# Editing a helical minibinder against a Photorhabdus lectin domain

A tyrosine on a target strand meets side chains from both helices of the starting binder and from the loop between them. It belongs to a calcium-mediated lectin domain-containing protein from an unclassified Photorhabdus, shown here as what may be a single domain. All structures and outcomes below are model predictions, and experiments could give different answers.

Target sequence: MIKYKIINHHLISSVDPNVLGSDINIKCRGACGINNTGKHCFQLPQSIRFGLTAYVNSDVHQQTINVYIDDRLVDTLTGKGISHITDVKTYTSGTGKVCIEIIGEGKPCKLRYAYNTLETKPGSAIIGANNGSNDNYDDSVVVLNWPLS

Starting binder, 65 residues: SEEIIEMIEELLESVQTKQEILENFLKKSKEGKEKFKAIEDMIQILKNAEVILKELLKRLKEEAQ

Co-folded model of the target and the binder:
């Protein structure tokens, strides 16, 4: 058994140290990119609790963050302003299809995402949103982390 | 093997992408450092992971020669 697979698991999967675990099975390929539709879907492990934290950095465009689980809209978070934390939420993943849609002033944002999951172990995903003002994807940030205890 | 190296390279790219997203957000938000402690902590974790992954890649590529 190669220890570096286990180390990689632990080092990339958590924004909360209390949810870190070990895993000997890794499936983390193809995990980042750009989404120009404004809605990006992640496959999480099924039937787990996950955290969502949303941050806003736009005093020009109100950010609307729609959370879909199994293709059903389960929450809408809004925020405006520089250095604004809009919410910290907990959900269950259902069958594991979790989608995040980000809209700035009624228009879909361009999204940059990074995601890693392991079938049985901690994972995380981050989305940065861009209202078209620059290429920094910093108008809002959504962080997903799992599992929660 | 080459498959393991590719997996770790993809993992490193993901770690770097997450770090860049968070760093760009924090640069724009340089008010209230206490307000974004969680982002700073996430960045530090990602930086630590990046160092370890780069070292691991170096050693694996040396073994593959």
């Amino acid at each position: 058994m190669i220890k570096y697979k286990i180390i990689n698991h632990h080092l990339i999967s958590s924004v909360d140290p209390n949810v870190l675990g070990s895993d000997i099975n890794i499936k983390c390929r193809g995990a980042c990119g750009i989404n120009n539709t404004g809605k990006h879907c992640f496959q999480l492990p099924q039937s787990i609790r996950f955290g969502l934290t949303a941050y806003v950095n736009s005093d020009v465009h109100q950010q609307t963050i729609n959370v879909y689980i199994d293709d059903r809209l389960v929450d809408t978070l809004t925020g405006k302003g520089i250095s604004h934390i809009t919410d910290v939420k907990t959900y269950t993943s259902g069958t594991g299809k979790v989608c995040i849609e980000i809209i700035g002033e009624g228009k879909p944002c361009k999204l940059r995402y990074a995601y890693n999951t392991l079938e049985t172990k901690p994972g995380s995903a981050i989305i940065g949103a861009n209202n078209g003002s620059n290429d920094n994807y910093d108008d809002s940030v959504v962080v997903l982390n799992w599992p929660l205890s | 093997s080459e498959e393991i190296i590719e997996m770790i390279e993809e993992l490193l790219e993901s770690v770097q992408t997450k770090q860049e997203i968070l760093e760009n957000f924090l640069k724009k938000s340089k008010e209230g450092k206490e307000k974004f402690k969680a982002i700073e902590d996430m960045i530090q974790i990602l930086k630590n992971a990046e160092v370890i992954l780069k070292e691991l890649l170096k050693r694996l590529k040396e073994e593959a020669q």

Each design edits the running best, initially the starting binder, and is compared with it. Edited positions always belong to the binder.

## 1. S29E and M42I

S29, in helix 1, hydrogen-bonds to the target's N57 and, through its backbone, to S83. M42, in helix 2, rests against target V143. With S29E and M42I, the design ranks far worse and has no reliable pose. A longer acid or a branched side chain may fit badly, but their effects cannot be separated.

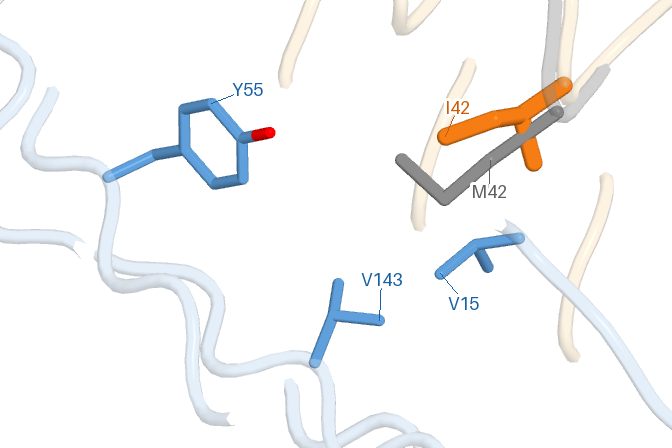
M42I overlaid on the earlier pose near V15, Y55 and V143, with the old side chain gray, the new one orange and target residues blue. In every panel, a dashed line is a polar contact in that particular model; some don't hold up in repeat predictions, and the text doesn't count them.

## 2. K37P

K37P places proline in helix 2, where the lysine has no lasting target contact. The edit is predicted to impair binding severely, leaving the placement uncertain. Proline lacks a backbone NH and may distort the helix near the connecting loop.

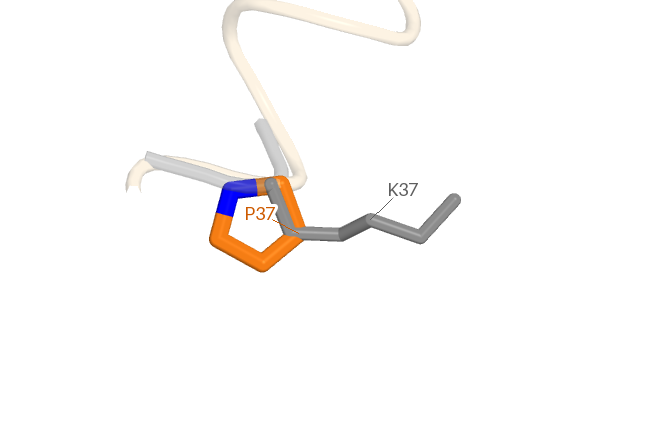
K37P overlaid on the earlier pose, with no target residue close enough to draw.

## 3. F25V

F25V shrinks a helix 1 residue that lies against the target's Y55, V56, N57 and V141 and forms a backbone hydrogen bond to N57. This design is a far poorer predicted binder, without a dependable pose. Valine probably cannot fill the space the ring occupies.

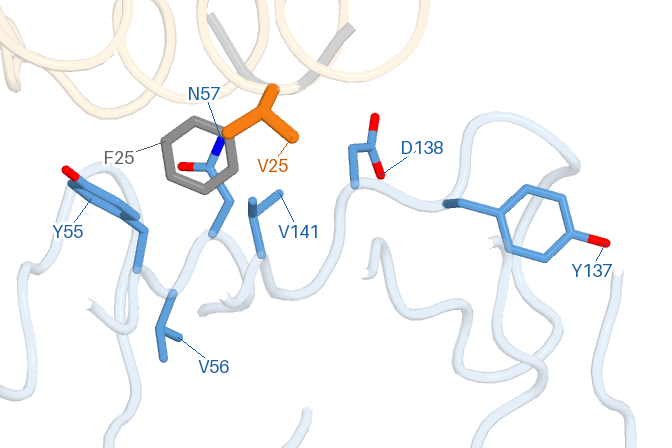
F25V overlaid on the earlier pose near Y55, V56, N57 and V141.

## 4. S29D

S29D alone replaces the serine bonded to the target's N57 and S83. It scores far below the running best, and its position on the target is unresolved. A larger, negatively charged side chain may suit this spot poorly, as design 1 also allows.

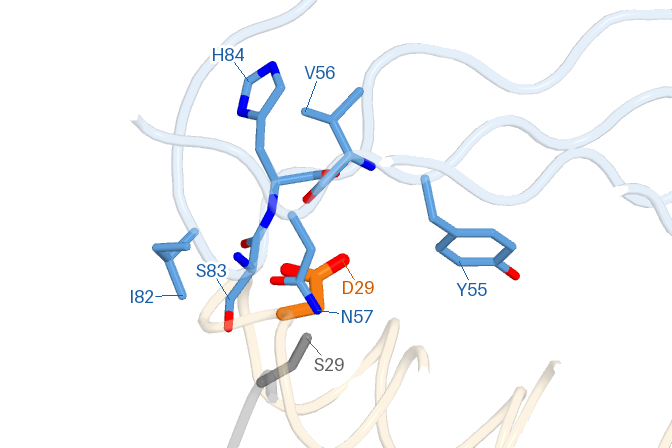
S29D overlaid on the earlier pose near N57, I82 and S83.

## 5. M7V and E10N

In helix 1, M7 touches the target's I26, while E10 only grazes C28, R29 and G30. M7V with E10N ranks far worse and yields no trustworthy complex. Lost hydrophobic reach or a less stable helix could contribute, though neither edit is isolated.

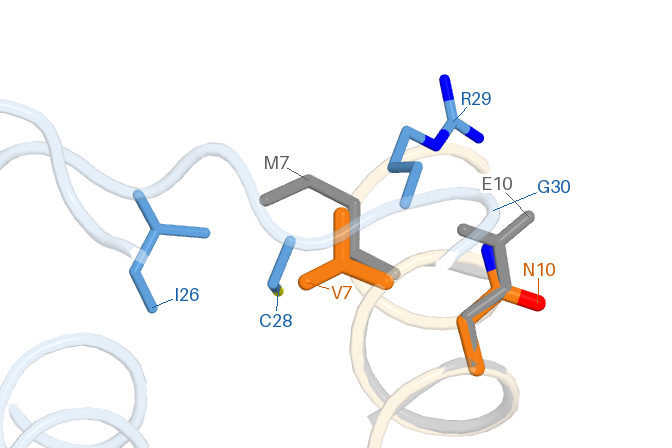
M7V and E10N overlaid on the earlier pose near I26, C28, R29 and G30.

## 6. M7A

M7A trims the side chain that meets target I26 to a methyl group. Predicted binding is greatly impaired, and no pose is credible. Alanine favors helices, so the likelier cause is lost reach, which valine would also lack.

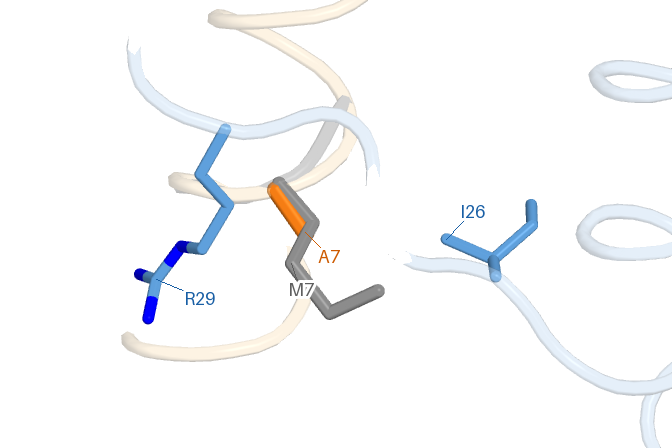
M7A overlaid on the earlier pose near I26 and R29.

## 7. I21M and L53R

I21, in helix 1, nestles against the target's R112, I126 and V141; L53, in helix 2, has no persistent target partner. Together, I21M and L53R make a much poorer predicted binder with uncertain docking. Methionine may fit less snugly, or arginine may disturb the binder's own packing.

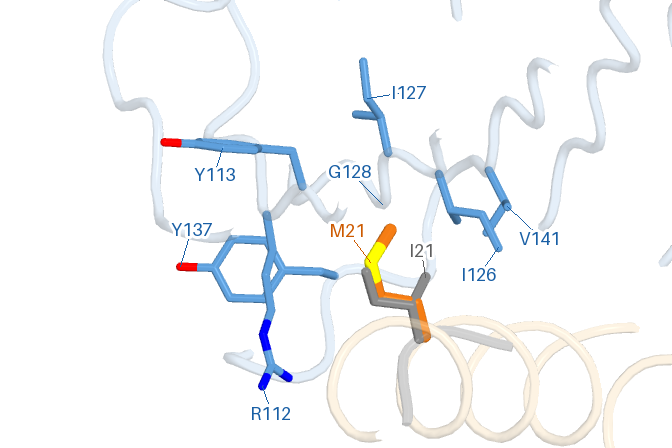
I21M overlaid on the earlier pose near R112, I126 and V141.

## 8. E31D

E31D shortens an acid late in helix 1 that just brushes target S83. The design ranks far worse and lacks a reliable pose. So faint a contact does not explain this, although aspartate is less favorable in helices.

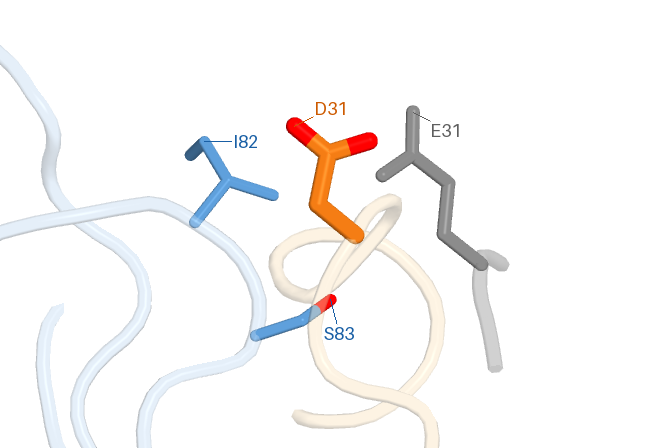
E31D overlaid on the earlier pose near I82 and S83.

## 9. A49E

A49E adds a longer, charged side chain to helix 2, where alanine makes no regular target contact. It scores far above the running best and is carried forward. E49 only skims the target's S14. Reaching this serine-rich loop may help, but the slight contact hardly accounts for so large a gain.

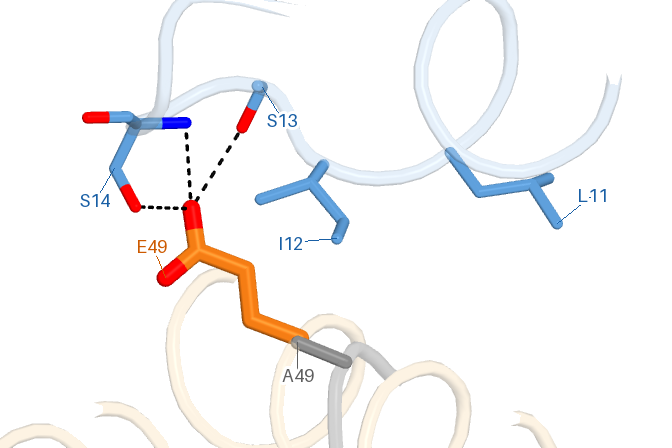
A49E beside the target's L11, I12, S13 and S14.

## 10. E49T

E49T replaces the glutamate that skims target S14 with threonine. The edit is predicted to impair binding sharply, and the pose becomes unreliable. Threonine, like alanine, is short and uncharged, suggesting that glutamate's length or charge matters.

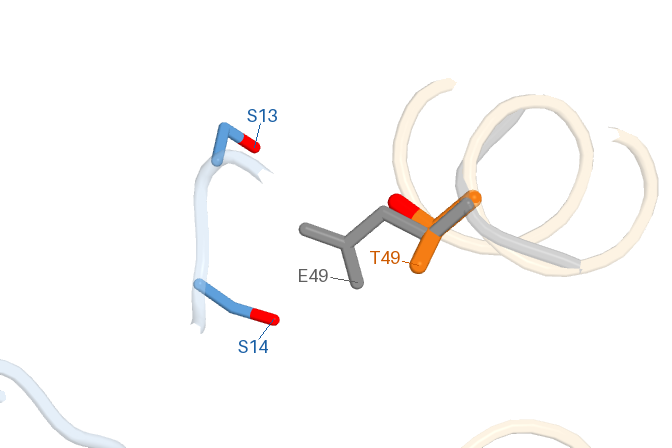
E49T overlaid on the earlier pose near S13 and S14.

## 11. L22F

L22F enlarges a helix 1 residue that leans on the target's I126. The result ranks far worse, with no convincing placement. The rigid ring may crowd a space that leucine fits.

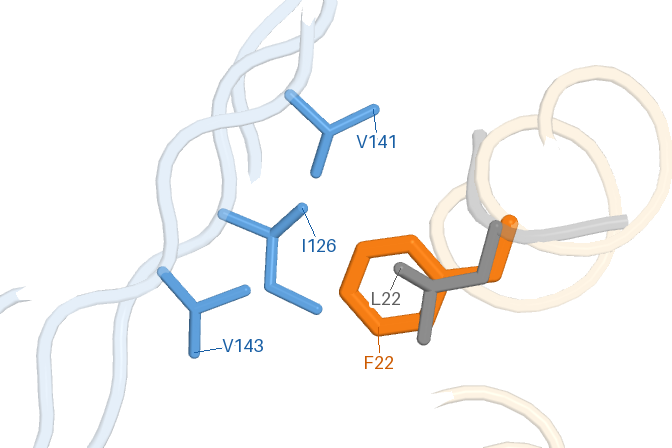
L22F overlaid on the earlier pose near I126, V141 and V143.

## 12. K18P

K18P removes a helix 1 lysine that lies along the target's A114, Y115 and I126 and hydrogen-bonds to N116 and to the side chain and backbone of S124. The design scores far below the running best.

The pose shifts, and proline retains only the A114 and I126 contacts. Binder S14 trades its bond to the target's Y115 backbone for bonds to N116, and binder I21 reaches target G128. These changes apparently cannot offset the lysine's lost bonds, and proline may also bend the helix.

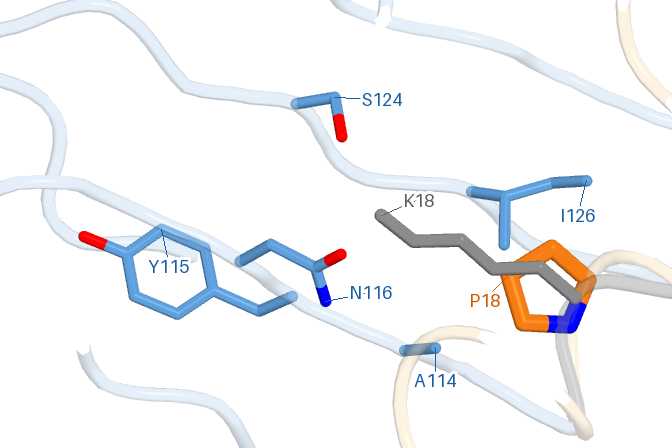
K18P among the target's A114, Y115, N116, S124 and I126.

## 13. E34W and E63K

Neither E34, in the loop, nor E63, late in helix 2, holds a target contact. With E34W and E63K, the design ranks about level, and the edits are not kept. W34 meets the target's N57 and I82, binder M7 picks up target I26, and K63 stays unengaged. The added contact brings no evident net benefit.

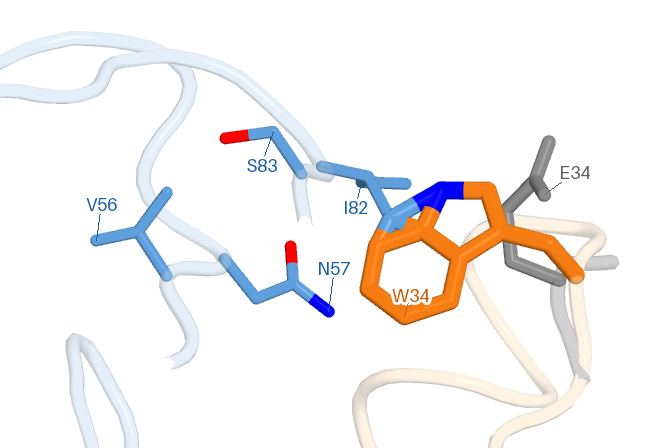
E34W near the target's V56, N57, I82 and S83.

## 14. T17D

T17D puts a charge in helix 1, where threonine sits against the target's C32, R112 and A114. It is a far poorer predicted binder, with no dependable pose. Despite the nearby arginine, aspartate probably suits the nonpolar C32 and A114 less well than threonine's methyl group does.

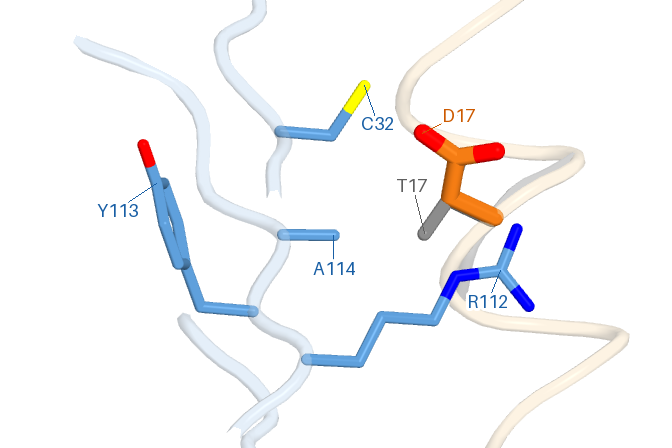
T17D overlaid on the earlier pose near C32, R112 and A114.

## 15. F36Q

F36Q swaps the loop phenylalanine lying against the target's Y55 and S83 for a polar amide. The design ranks far worse, and its docking is unresolved. Glutamine likely cannot replace the broad, flat surface that the ring offers the tyrosine.

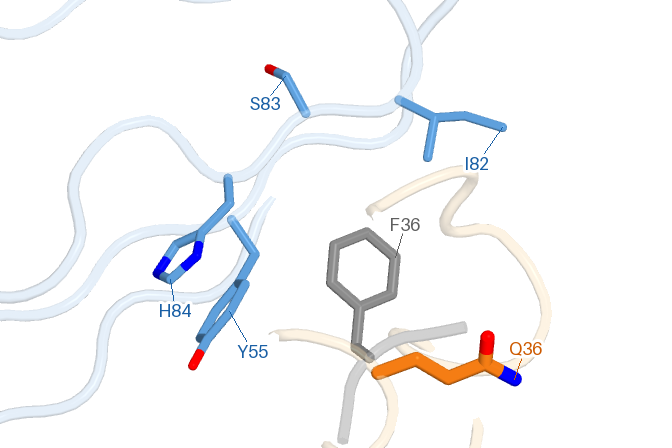
F36Q overlaid on the earlier pose near Y55, I82, S83 and H84.

## 16. S29E and L60Y

S29 now makes only glancing contact with target N57, and L60, late in helix 2, has no stable target partner. S29E with L60Y scores far below the running best and gives no credible pose. Every design with an acid at 29 fares badly, which casts suspicion on S29E without clearing the tyrosine.

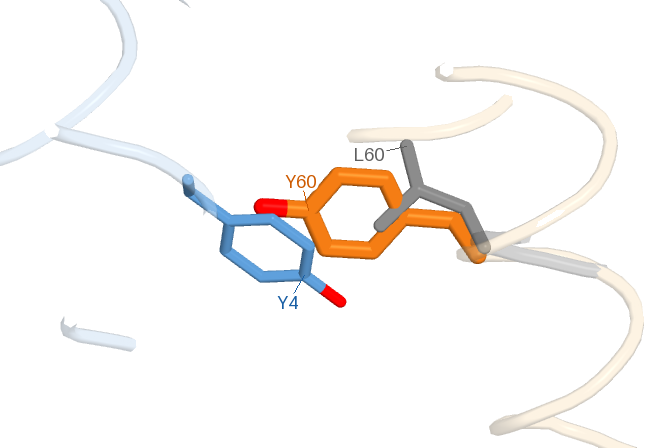
L60Y overlaid on the earlier pose near the target's Y4.

## 17. E34D

E34D shortens the loop glutamate, which lacks a consistent target contact. Predicted binding is essentially unchanged, so the running best stands. D34 is equally unengaged, while binder I4 and L53 gain contact with target I24 and V15, respectively. Position 34 appears tolerant.

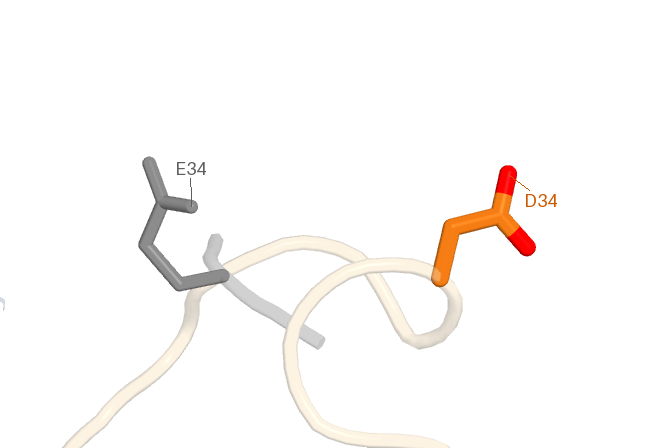
E34D with the old binder overlaid on the new pose and no target residue close enough to draw.

## 18. V51A and L60G

V51A and L60G shrink two helix 2 residues, neither in sustained contact with the target. The pair is predicted to improve binding and is carried forward. Both new residues remain unengaged, while binder L53 meets target V15. That contact also appears in design 17 without benefit, so the gain is unexplained and cannot be assigned to either edit.

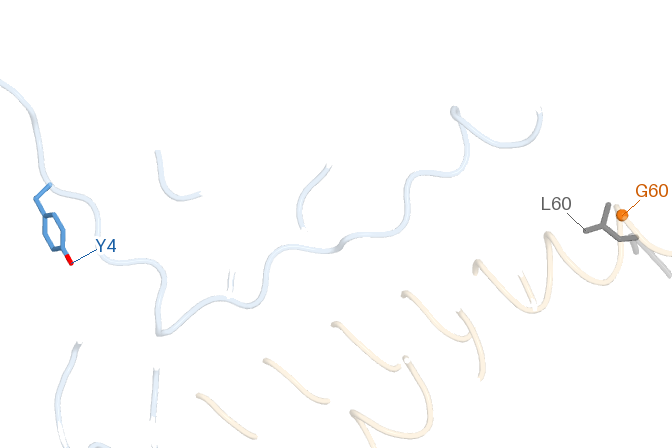
L60G near the target's Y4.

## 19. K18Y

K18Y puts an aromatic ring in place of the lysine that touches the target's A114, Y115 and I126 and bonds to N116 and S124. The design ranks worse.

In a shifted pose, Y18 contacts the target's A114, S124, A125 and I126 but makes none of the lysine's hydrogen bonds. Binder S14 gains a bond to target N116 and binder N24 settles against N136, while binder E20, I21 and F25 lose packing with target R112, Y113 and D138, respectively. As with proline, nonpolar contact seems unable to replace the lysine's bonds.

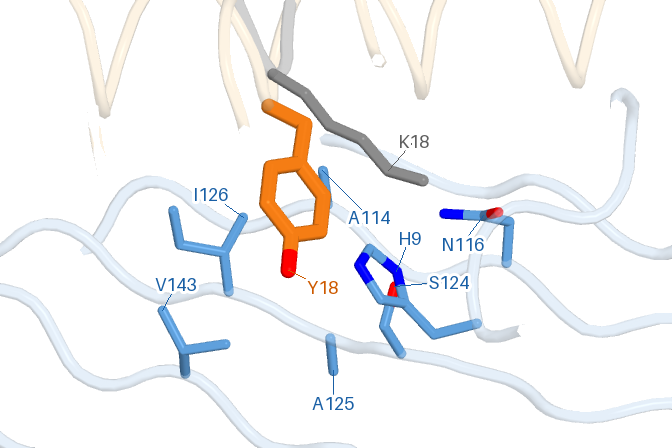
K18Y among the target's A114, N116, S124, A125 and I126.

## The final design and what the target favors

Design 18 is the best overall, carrying A49E, V51A and L60G. It ranks far better than the start and has a confidently predicted interface.

Final binder: SEEIIEMIEELLESVQTKQEILENFLKKSKEGKEKFKAIEDMIQILKNEEAILKELLKRGKEEAQ

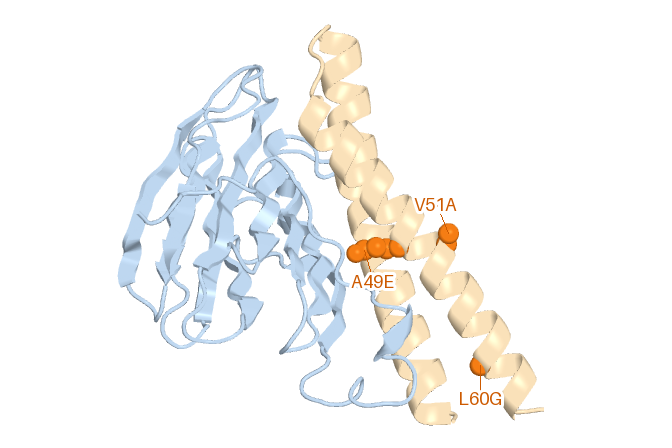
The final complex, with the target pale blue, the binder pale orange and side chains that differ from the start as orange spheres.

The predictions favor aromatic rings at binder positions 25 and 36 against the target's Y55, and a lysine at 18 bonding to N116 and S124. They also favor threonine at 17 against C32 and A114, leucine at 22 against I126, and a long hydrophobic side chain at 7. Binder I21 adds packing at I126, and E20 and K28 form salt bridges with target R112 and with D138 and D139, respectively, though none of these three is tested alone.

On helix 2, the predictions favor glutamate at 49, which in the final model hydrogen-bonds to the target's S13 and the backbone of S14. Binder M42, I45 and L46 gather on target L11 nearby.

Position 34 appears permissive, and small residues at 51 and 60 are favored as a pair. The predictions disfavor proline at 18 or 37, aspartate at 17 or 31, acids at 29, aromatic rings at 18 or 22, and shorter side chains at 7, 25 or 49.